Mutations in a nanobody designed against a phosphotyrosine protein phosphatase I domain-containing protein

Target sequence: MKVLFVCRGNVGRSQMAEAIFKQRTAGKYLAESAGVEARGSEGKDLDGMILKDRESSKYAIECLREIGIDISNNLIKRLTPEMVESSDKVIVMAKPDTIPAFLKDSEKVIYWDVSDPDGLTLETHRMIRDEIQKLVEELVKS

Starting nanobody, numbered sequentially like the target: DVQLQESGGGLVQAGGSLRLSCAASGSLSDFYQVGWWRQAPGKEREFVARINRDGGTALADSVKGRFTISIDSAENTLALQMNRLKPEDTAVYYCFANGLFGYWGQGTQVTVSS

Predicted structure:
């Protein structure tokens, strides 16, 4: 079982979901994350960048450290067809009209309606983290 | 694990209607998505309709305006109302429940004659 978490930029939601899922499942399942655009709210292409090297990612990093998770050295990655093909489940936290057509109506896909915290406050990141923790808990019980 | 059983398939004239039902051994509300897929002879299985846990629905373009998906929470059943059926709707219809694992029903045959 391999789960791929997808958001717009791979700078917040999908990074958090990957890490929380790995912790909750104690490594029982494989997990990866990617962004449809690999782009933050500033519009810059971030593919291949280390998360901590992006100053505005400090809030995503900090809010996960508060629950004992360190994502600071994670890579920001653009979504590829190969990632989808190698995954058994794909969790999408981006609007359906922004994802590639090959993924849109796939039986692999689950949609989570989680707001994008990028470019917003630490408190907003904490709220999104807590929401993702609940969604991960529900997913592993399903 | 969860077992899914479809019913309501059969032979119908073009322009007619059918209602498919899917019963589950576990609560359908435990899944993020439940829906219907179909497979015609010699073709790949294709998406028909889904309903999310939050009640949001999506239908394939080929069935929009003709098919309606719903859940009966009291009966724990997923339904597909199929109206104005066409010969190209002929397929085996599968119920699908989507969570960390995916569960498929055995399928029910729908045949639309001209």
């Amino acid at each position: 079982m391999k789960v791929l978490f997808v958001c717009r930029g791979n700078v917040g939601r999908s990074q958090m979901a990957e890490a929380i899922f790995k912790q909750r499942t104690a490594g029982k399942y494989l997990a990866e994350s990617a962004g449809v655009e690999a782009r933050g709210s500033e519009g810059k292409d971030l593919d291949g960048m280390i998360l901590k090297d992006r100053e505005s990612s400090k809030y995503a990093i900090e809010c996960l450290r508060e629950i004992g998770i360190d994502i600071s050295n994670n890579l920001i990655k653009r979504l590829t067809p190969e990632m989808v093909e190698s995954s058994d489940k794909v969790i999408v936290m981006a609007k359906p009209d922004t994802i590639p057509a090959f993924l849109k109506d796939s039986e692999k896909v689950i949609y989570w309606d989680v707001s994008d915290p990028d470019g917003l406050t630490l408190e907003t990141h904490r709220m999104i983290r807590d929401e993702i923790q609940k969604l991960v808990e529900e997913l592993v019980k399903s | 694990d969860v077992q899914l059983q479809e019913s309501g398939g059969g032979l119908v004239q073009a322009g007619g209607s059918l209602r498919l039902s899917c019963a589950a051994s576990g609560s359908l509300s435990d899944f993020y998505q439940v829906g219907w897929w179909r497979q015609a002879p010699g073709k790949e299985r294709e998406f028909v309709a889904r309903i999310n846990r939050d009640g949001g629905t999506a239908l394939a373009d080929s069935v929009k305006g003709r098919f309606t998906i719903s859940i009966d929470s009291a009966e724990n059943t997923l339904a597909l109302q199929m109206n104005r059926l066409k010969p190209e709707d002929t397929a085996v219809y599968y119920c699908f429940a989507n969570g960390l694992f995916g569960y498929w029903g055995q399928g029910t045959q729908v045949t639309v004659s001209s």

All structures and outcomes described here were computed with a structure prediction model rather than measured, and real binding may differ.

The first design carried Y32K in the nanobody's CDR1 and was far inferior by the score to the starting sequence, which remained the reference. The tyrosine had rested against I110 and W112 on a strand of the target. With lysine, the model could no longer place the nanobody reliably. A flexible, charged chain was probably a poor substitute for a ring on this hydrophobic surface.

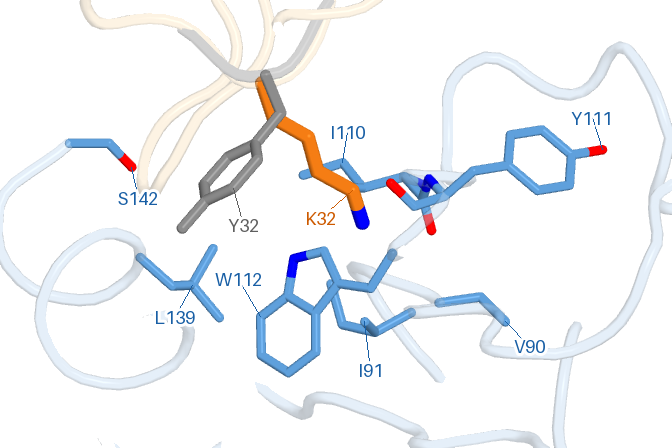
Y32K overlaid on the reference pose near target I110, Y111 and W112, with the old side chain in gray, the new one in orange and target residues in blue. Throughout, dashed lines are the polar contacts of just the one model drawn; the text counts only contacts that most of the models share.

Q33L, at the next CDR1 position, was predicted to be very harmful and was not kept. The glutamine had only grazed target V109, I110 and Y111, yet with leucine the binding mode became uncertain. Such light contacts did not explain so large a loss, although an amide can hydrogen bond to the edge of a strand and leucine's side chain cannot.

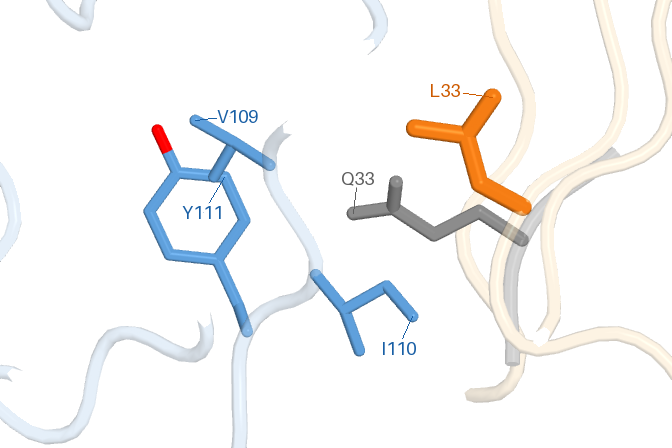
Q33L beside target V109, I110 and Y111.

L100R in CDR3 was predicted to destabilize the complex severely, so the leucine stayed. It had nestled among target F21, Y29 and L139, while also hydrogen bonding to the backbone of S142. The arginine design had no dependable placement. The likely difficulty was fitting a long, charged side chain into a site lined with aromatic and aliphatic groups.

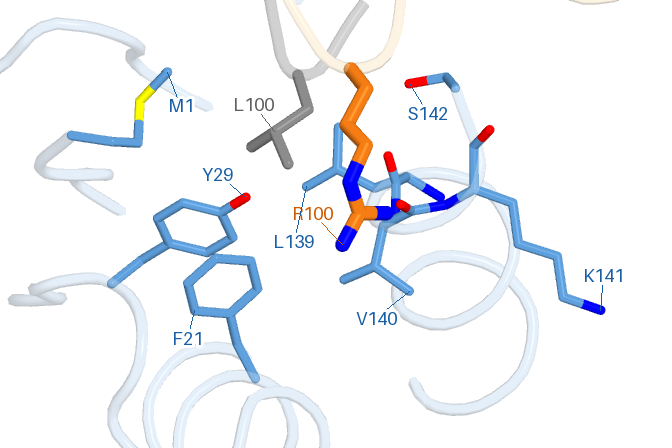
L100R overlaid on the reference pose near target F21, Y29, L139 and S142.

With G56I in CDR2, the modelled interface improved, and this design became the reference. The glycine had made no consistent contact with the target, whereas the isoleucine just reached target D113. That slight touch hardly accounted for the gain. The branched residue may instead have restricted the loop or adjusted how the nanobody sat, since in the new reference its Y32 and Q33 both engaged the target more closely.

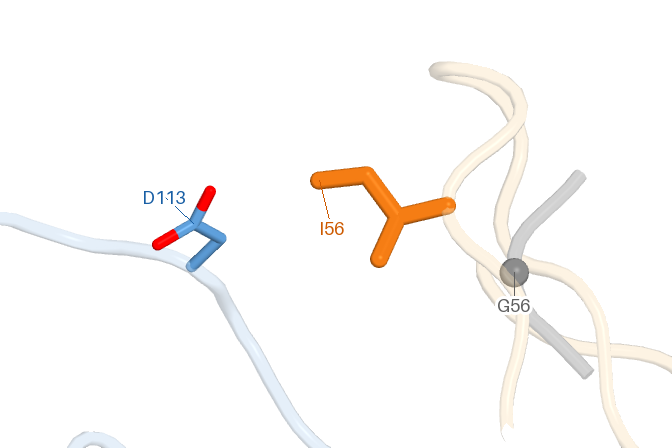
G56I beside target D113.

F101L in CDR3 gave a poorer predicted binder and was set aside. Leucine lay against target M1, as phenylalanine had, but contacts shifted elsewhere. The nanobody's Y32 gained a hydrogen bond to the backbone of target L135 and a contact with L139, and its N98 bonded to the backbone of target E107. Meanwhile, nanobody W37 and R50 parted from target S106 and Y111, respectively. The cost may have come from this rearrangement, as the local contact offered no explanation.

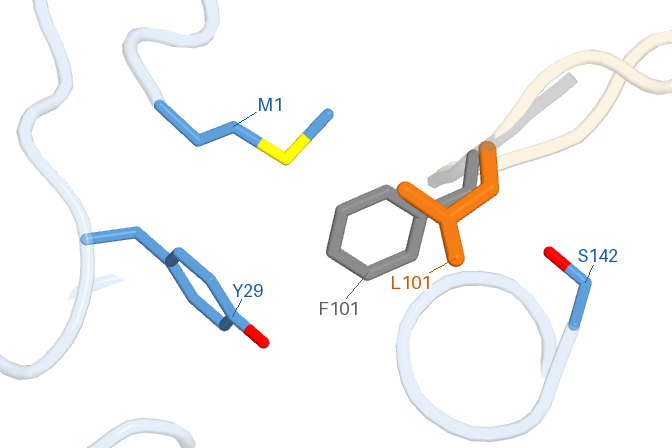
F101L with target M1, Y29 and S142.

The modelled interface deteriorated sharply with G99D, also in CDR3, and the reference stood. The glycine had used its backbone to hydrogen bond with target K89. Although aspartate might seem a natural partner for lysine, no convincing complex emerged. The loop plausibly needed glycine's small size or backbone freedom to present that bond.

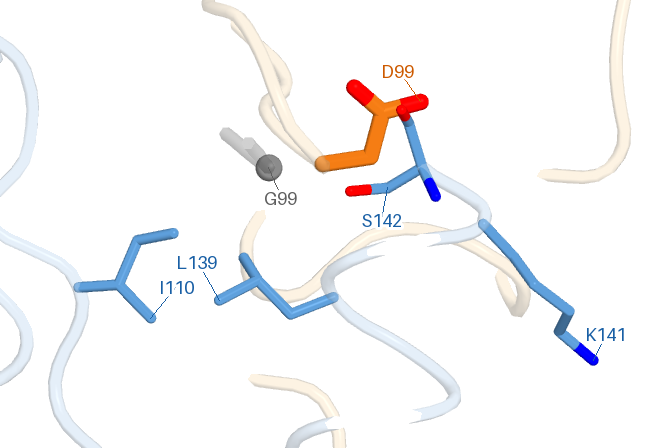
G99D overlaid on the reference pose near target I110, L139, K141 and S142.

Q33M was predicted to be very harmful and was dropped. In the current reference, the glutamine lay against target I110 and hydrogen bonded to the backbone of Y111. Methionine did neither and merely brushed target E107. Nanobody Y32 slid from target L135 to L139, and nanobody W37 and R50 lost their contacts with target S106 and Y111. Methionine has roughly the reach of glutamine, which suggested that the missing feature was the amide.

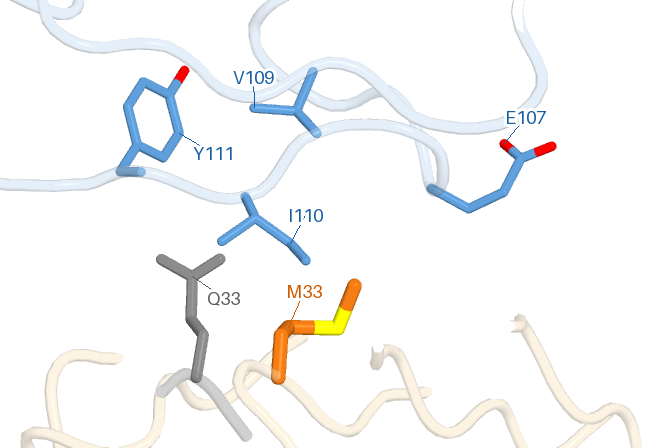
Q33M with target E107, V109, I110 and Y111.

G102A in CDR3 was far inferior by the score and was not carried forward. The glycine had been only marginally in touch with target K89, but one added methyl group left the model unsure where the nanobody belonged. The contacts did not explain this. The loop may have required a backbone conformation, or a tight fit, that alanine could not accommodate.

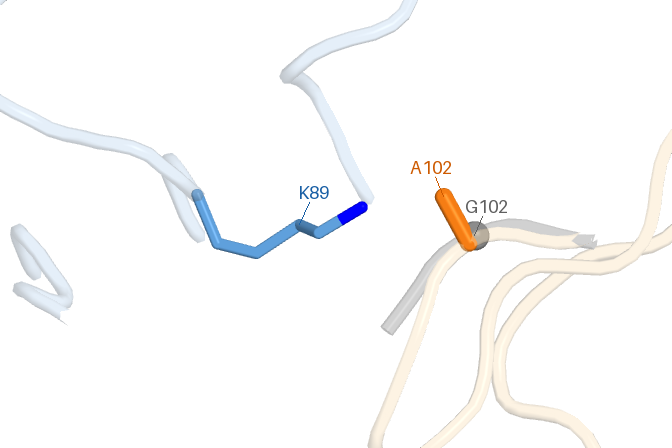
G102A overlaid on the reference pose near target K89.

Q33L was tried again, now alongside I56, and gave a much poorer predicted binder, leaving the reference unchanged. Leucine gave up glutamine's contact with target I110 and its bond to the Y111 backbone, and found no lasting partner of its own. As with methionine, nanobody Y32 moved toward target L139, while nanobody W37 and R50 came away from target S106 and Y111. The new bonds from Y32 to the backbones of target L135 and L139 evidently did not compensate. Together, these designs pointed to a need for a polar group that could pair with the target's backbone.

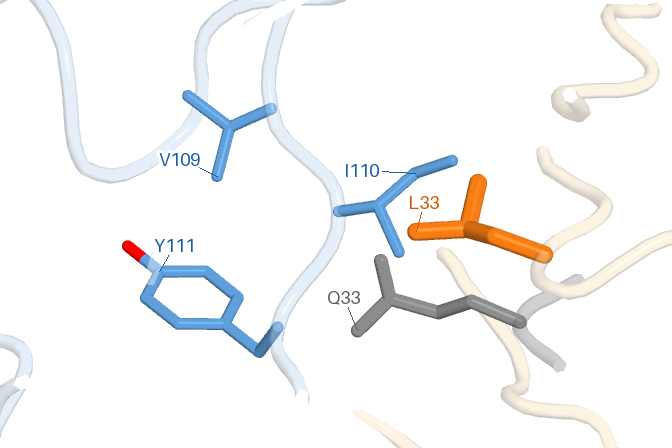
Q33L in the I56 background, beside target V109, I110 and Y111.

Y32F was predicted to stabilize the complex and joined G56I in the new reference. The tyrosine had contacted target I110, Y111, W112 and L135 and hydrogen bonded to the backbone of D113. Phenylalanine kept I110 and W112 but exchanged the rest for E138 and L139 on the target's helix, and nanobody N98 gained a bond to the backbone of target E107. Without the hydroxyl, the ring apparently settled more comfortably between strand and helix. A hydrogen bond could thus be given up with a net predicted gain.

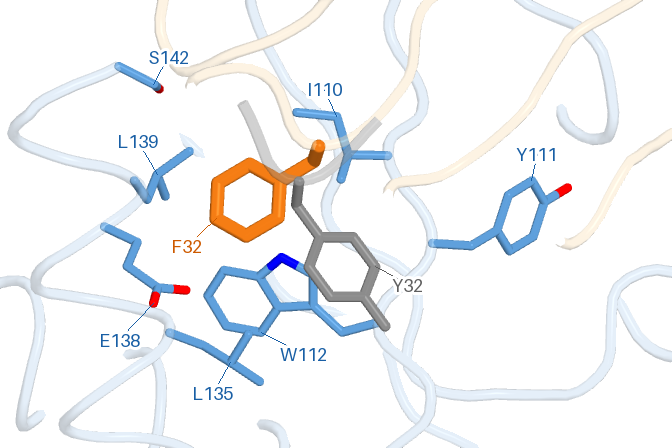
Y32F among target I110, Y111, W112, L135, E138 and L139.

G99Y was predicted to destabilize the complex greatly and was discarded. The backbone bond from glycine to target K89 could no longer be traced, because the tyrosine design had no well-defined position on the target. An acidic and an aromatic side chain had now fared alike here, consistent with a constraint of space or loop shape rather than of charge.

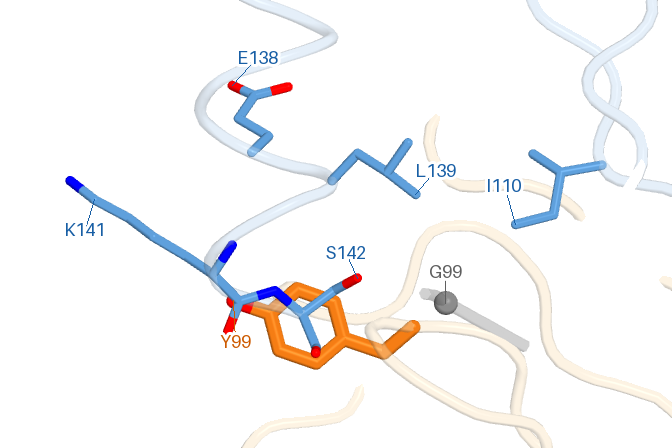
G99Y overlaid on the reference pose near target I110, E138, L139 and S142.

With F32V the modelled interface deteriorated, so phenylalanine was retained. Valine still met target I110 and E138 but fell short of W112 and L139. Next door, nanobody Q33 lost both its contact with target I110 and its bond to the Y111 backbone, and nanobody N98 lost its bond to the backbone of target V109. Taken with the lysine and tyrosine designs, this suggested that position 32 needed bulk as well as hydrophobicity, partly to keep nearby polar groups aligned.

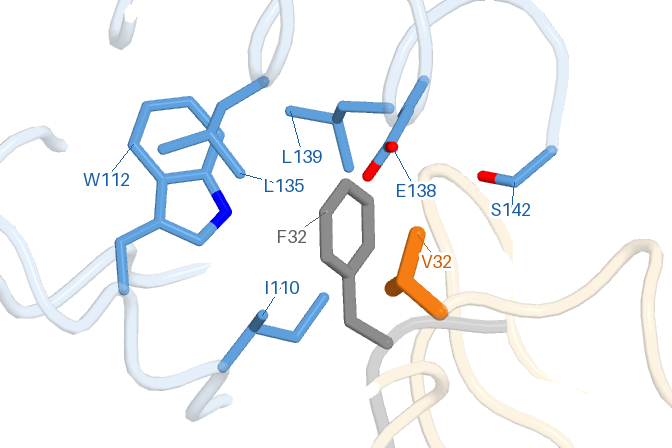
F32V among target I110, W112, E138 and L139.

F96P, at the base of CDR3, was predicted to be very harmful and was not adopted. The phenylalanine had lain against target E107, whereas the proline design yielded no trustworthy arrangement of the two proteins. Proline lacks a backbone NH and restricts the chain, so it may have distorted the strand leading into CDR3 as well as removing the ring.

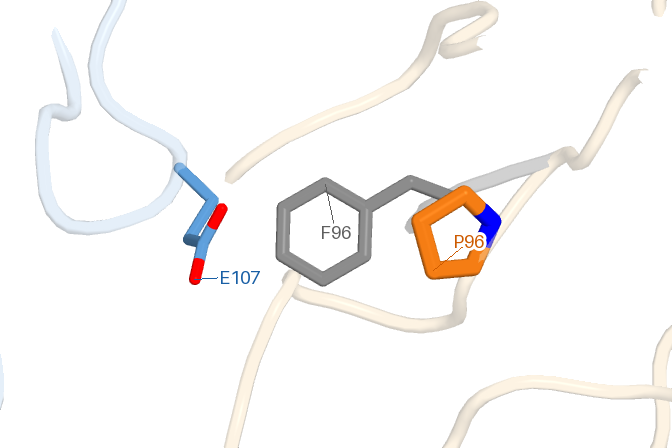
F96P overlaid on the reference pose near target E107.

R53L in CDR2 produced a much poorer predicted binder, and the arginine stayed. It had formed a salt bridge with target E138, which leucine could only skim. Nanobody Q33 also lost its hold on target I110 and the Y111 backbone. The charge pair therefore seemed to do more than attract locally, perhaps also steadying CDR1 against the target's strand.

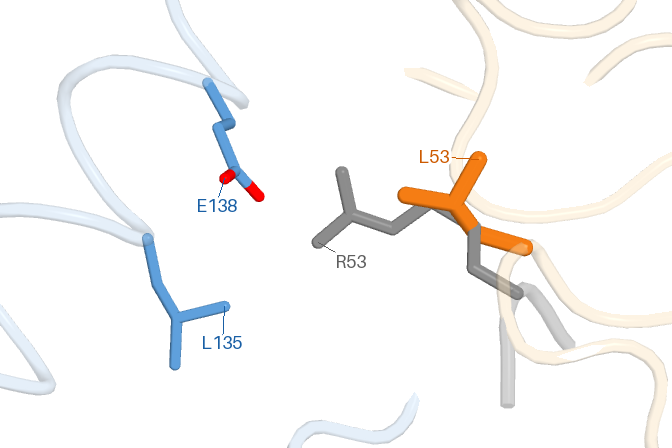
R53L with target L135 and E138.

F96Y was predicted to be harmless, scoring about level with the reference, which it did not replace. Tyrosine preserved the ring's contact with target E107 and added hydrogen bonds to K89 and the E107 backbone. These brought no clear benefit, possibly because polar groups that bond to one another must first give up their bonds to water.

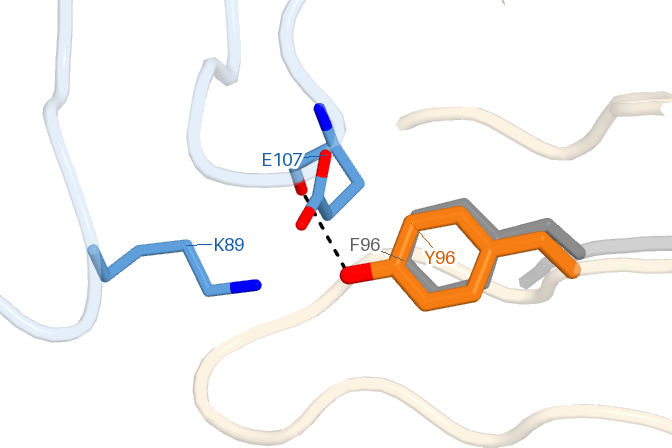
F96Y beside target K89 and E107.

F96H left the modelled interface about as good as before, and the reference again stood. Histidine leaned on target E107 just as phenylalanine had. With all three aromatic residues performing similarly and proline far behind, the position appeared to accept flat rings of varied polarity, provided the backbone was undisturbed.

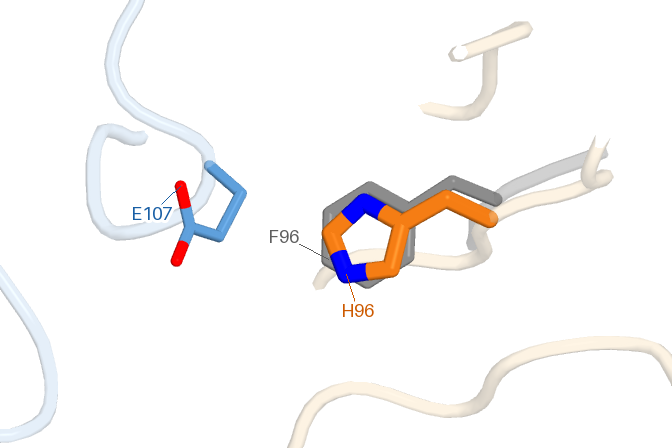
F96H beside target E107.

F101E was also predicted to be harmless, though it offered no gain and was not kept. In this reference the phenylalanine rested on target M1 and Y29, while glutamate made only glancing contact with M1, K89 and S142. The ring was thus dispensable here, perhaps because the position lay at the rim, where a charge could stay in water. The contacts did not settle why leucine had fared worse, and that design had been built on an earlier reference.

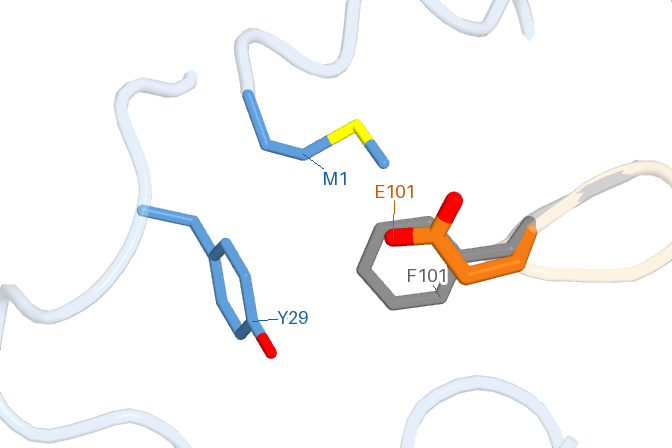
F101E with target M1 and Y29.

The best design overall combined G56I and Y32F. It was far superior to the starting nanobody by the score, and its interface was modelled with confidence.

Final sequence: DVQLQESGGGLVQAGGSLRLSCAASGSLSDFFQVGWWRQAPGKEREFVARINRDGITALADSVKGRFTISIDSAENTLALQMNRLKPEDTAVYYCFANGLFGYWGQGTQVTVSS

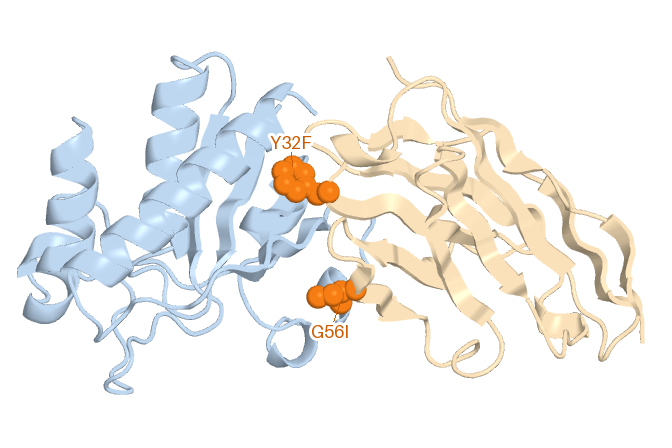
The whole final complex, with the target in pale blue, the nanobody in pale orange and the side chains at mutated positions 32 and 56 as orange spheres.

Against this target, the predictions favored hydrophobic anchors at nanobody positions 32 and 100. Position 32 did best with phenylalanine, a ring large enough to span target I110, W112, E138 and L139. Position 100 suited leucine, set among target M1, F21, Y29 and L139. A positive charge at either anchor was strongly disfavored, and a smaller side chain at 32 was also costly.

Around these anchors, the predictions favored matched polar groups: glutamine at 33 to bond with the backbone of target V109 and Y111, and arginine at 53 to pair with target E138. The hydrophobic replacements tried at both positions were heavily penalized. Nanobody R50 formed another salt bridge, with target D105, and nanobody N98 bonded to target K89 and the backbone of E107 and V109. Framework residues W37, F47 and W104 covered the target's loop from D105 to E107. These supporting residues were never mutated, so their importance was inferred from contacts alone.

In CDR3, the predictions favored keeping glycine at 99 and 102, and an aromatic ring at 96 while avoiding proline there. Position 101 accepted phenylalanine or glutamate but did less well with leucine. Isoleucine was preferred to glycine at 56 in CDR2, probably for an indirect reason. Overall, the predictions rewarded well-filled hydrophobic sites and preserved loop shape more consistently than additional hydrogen bonds.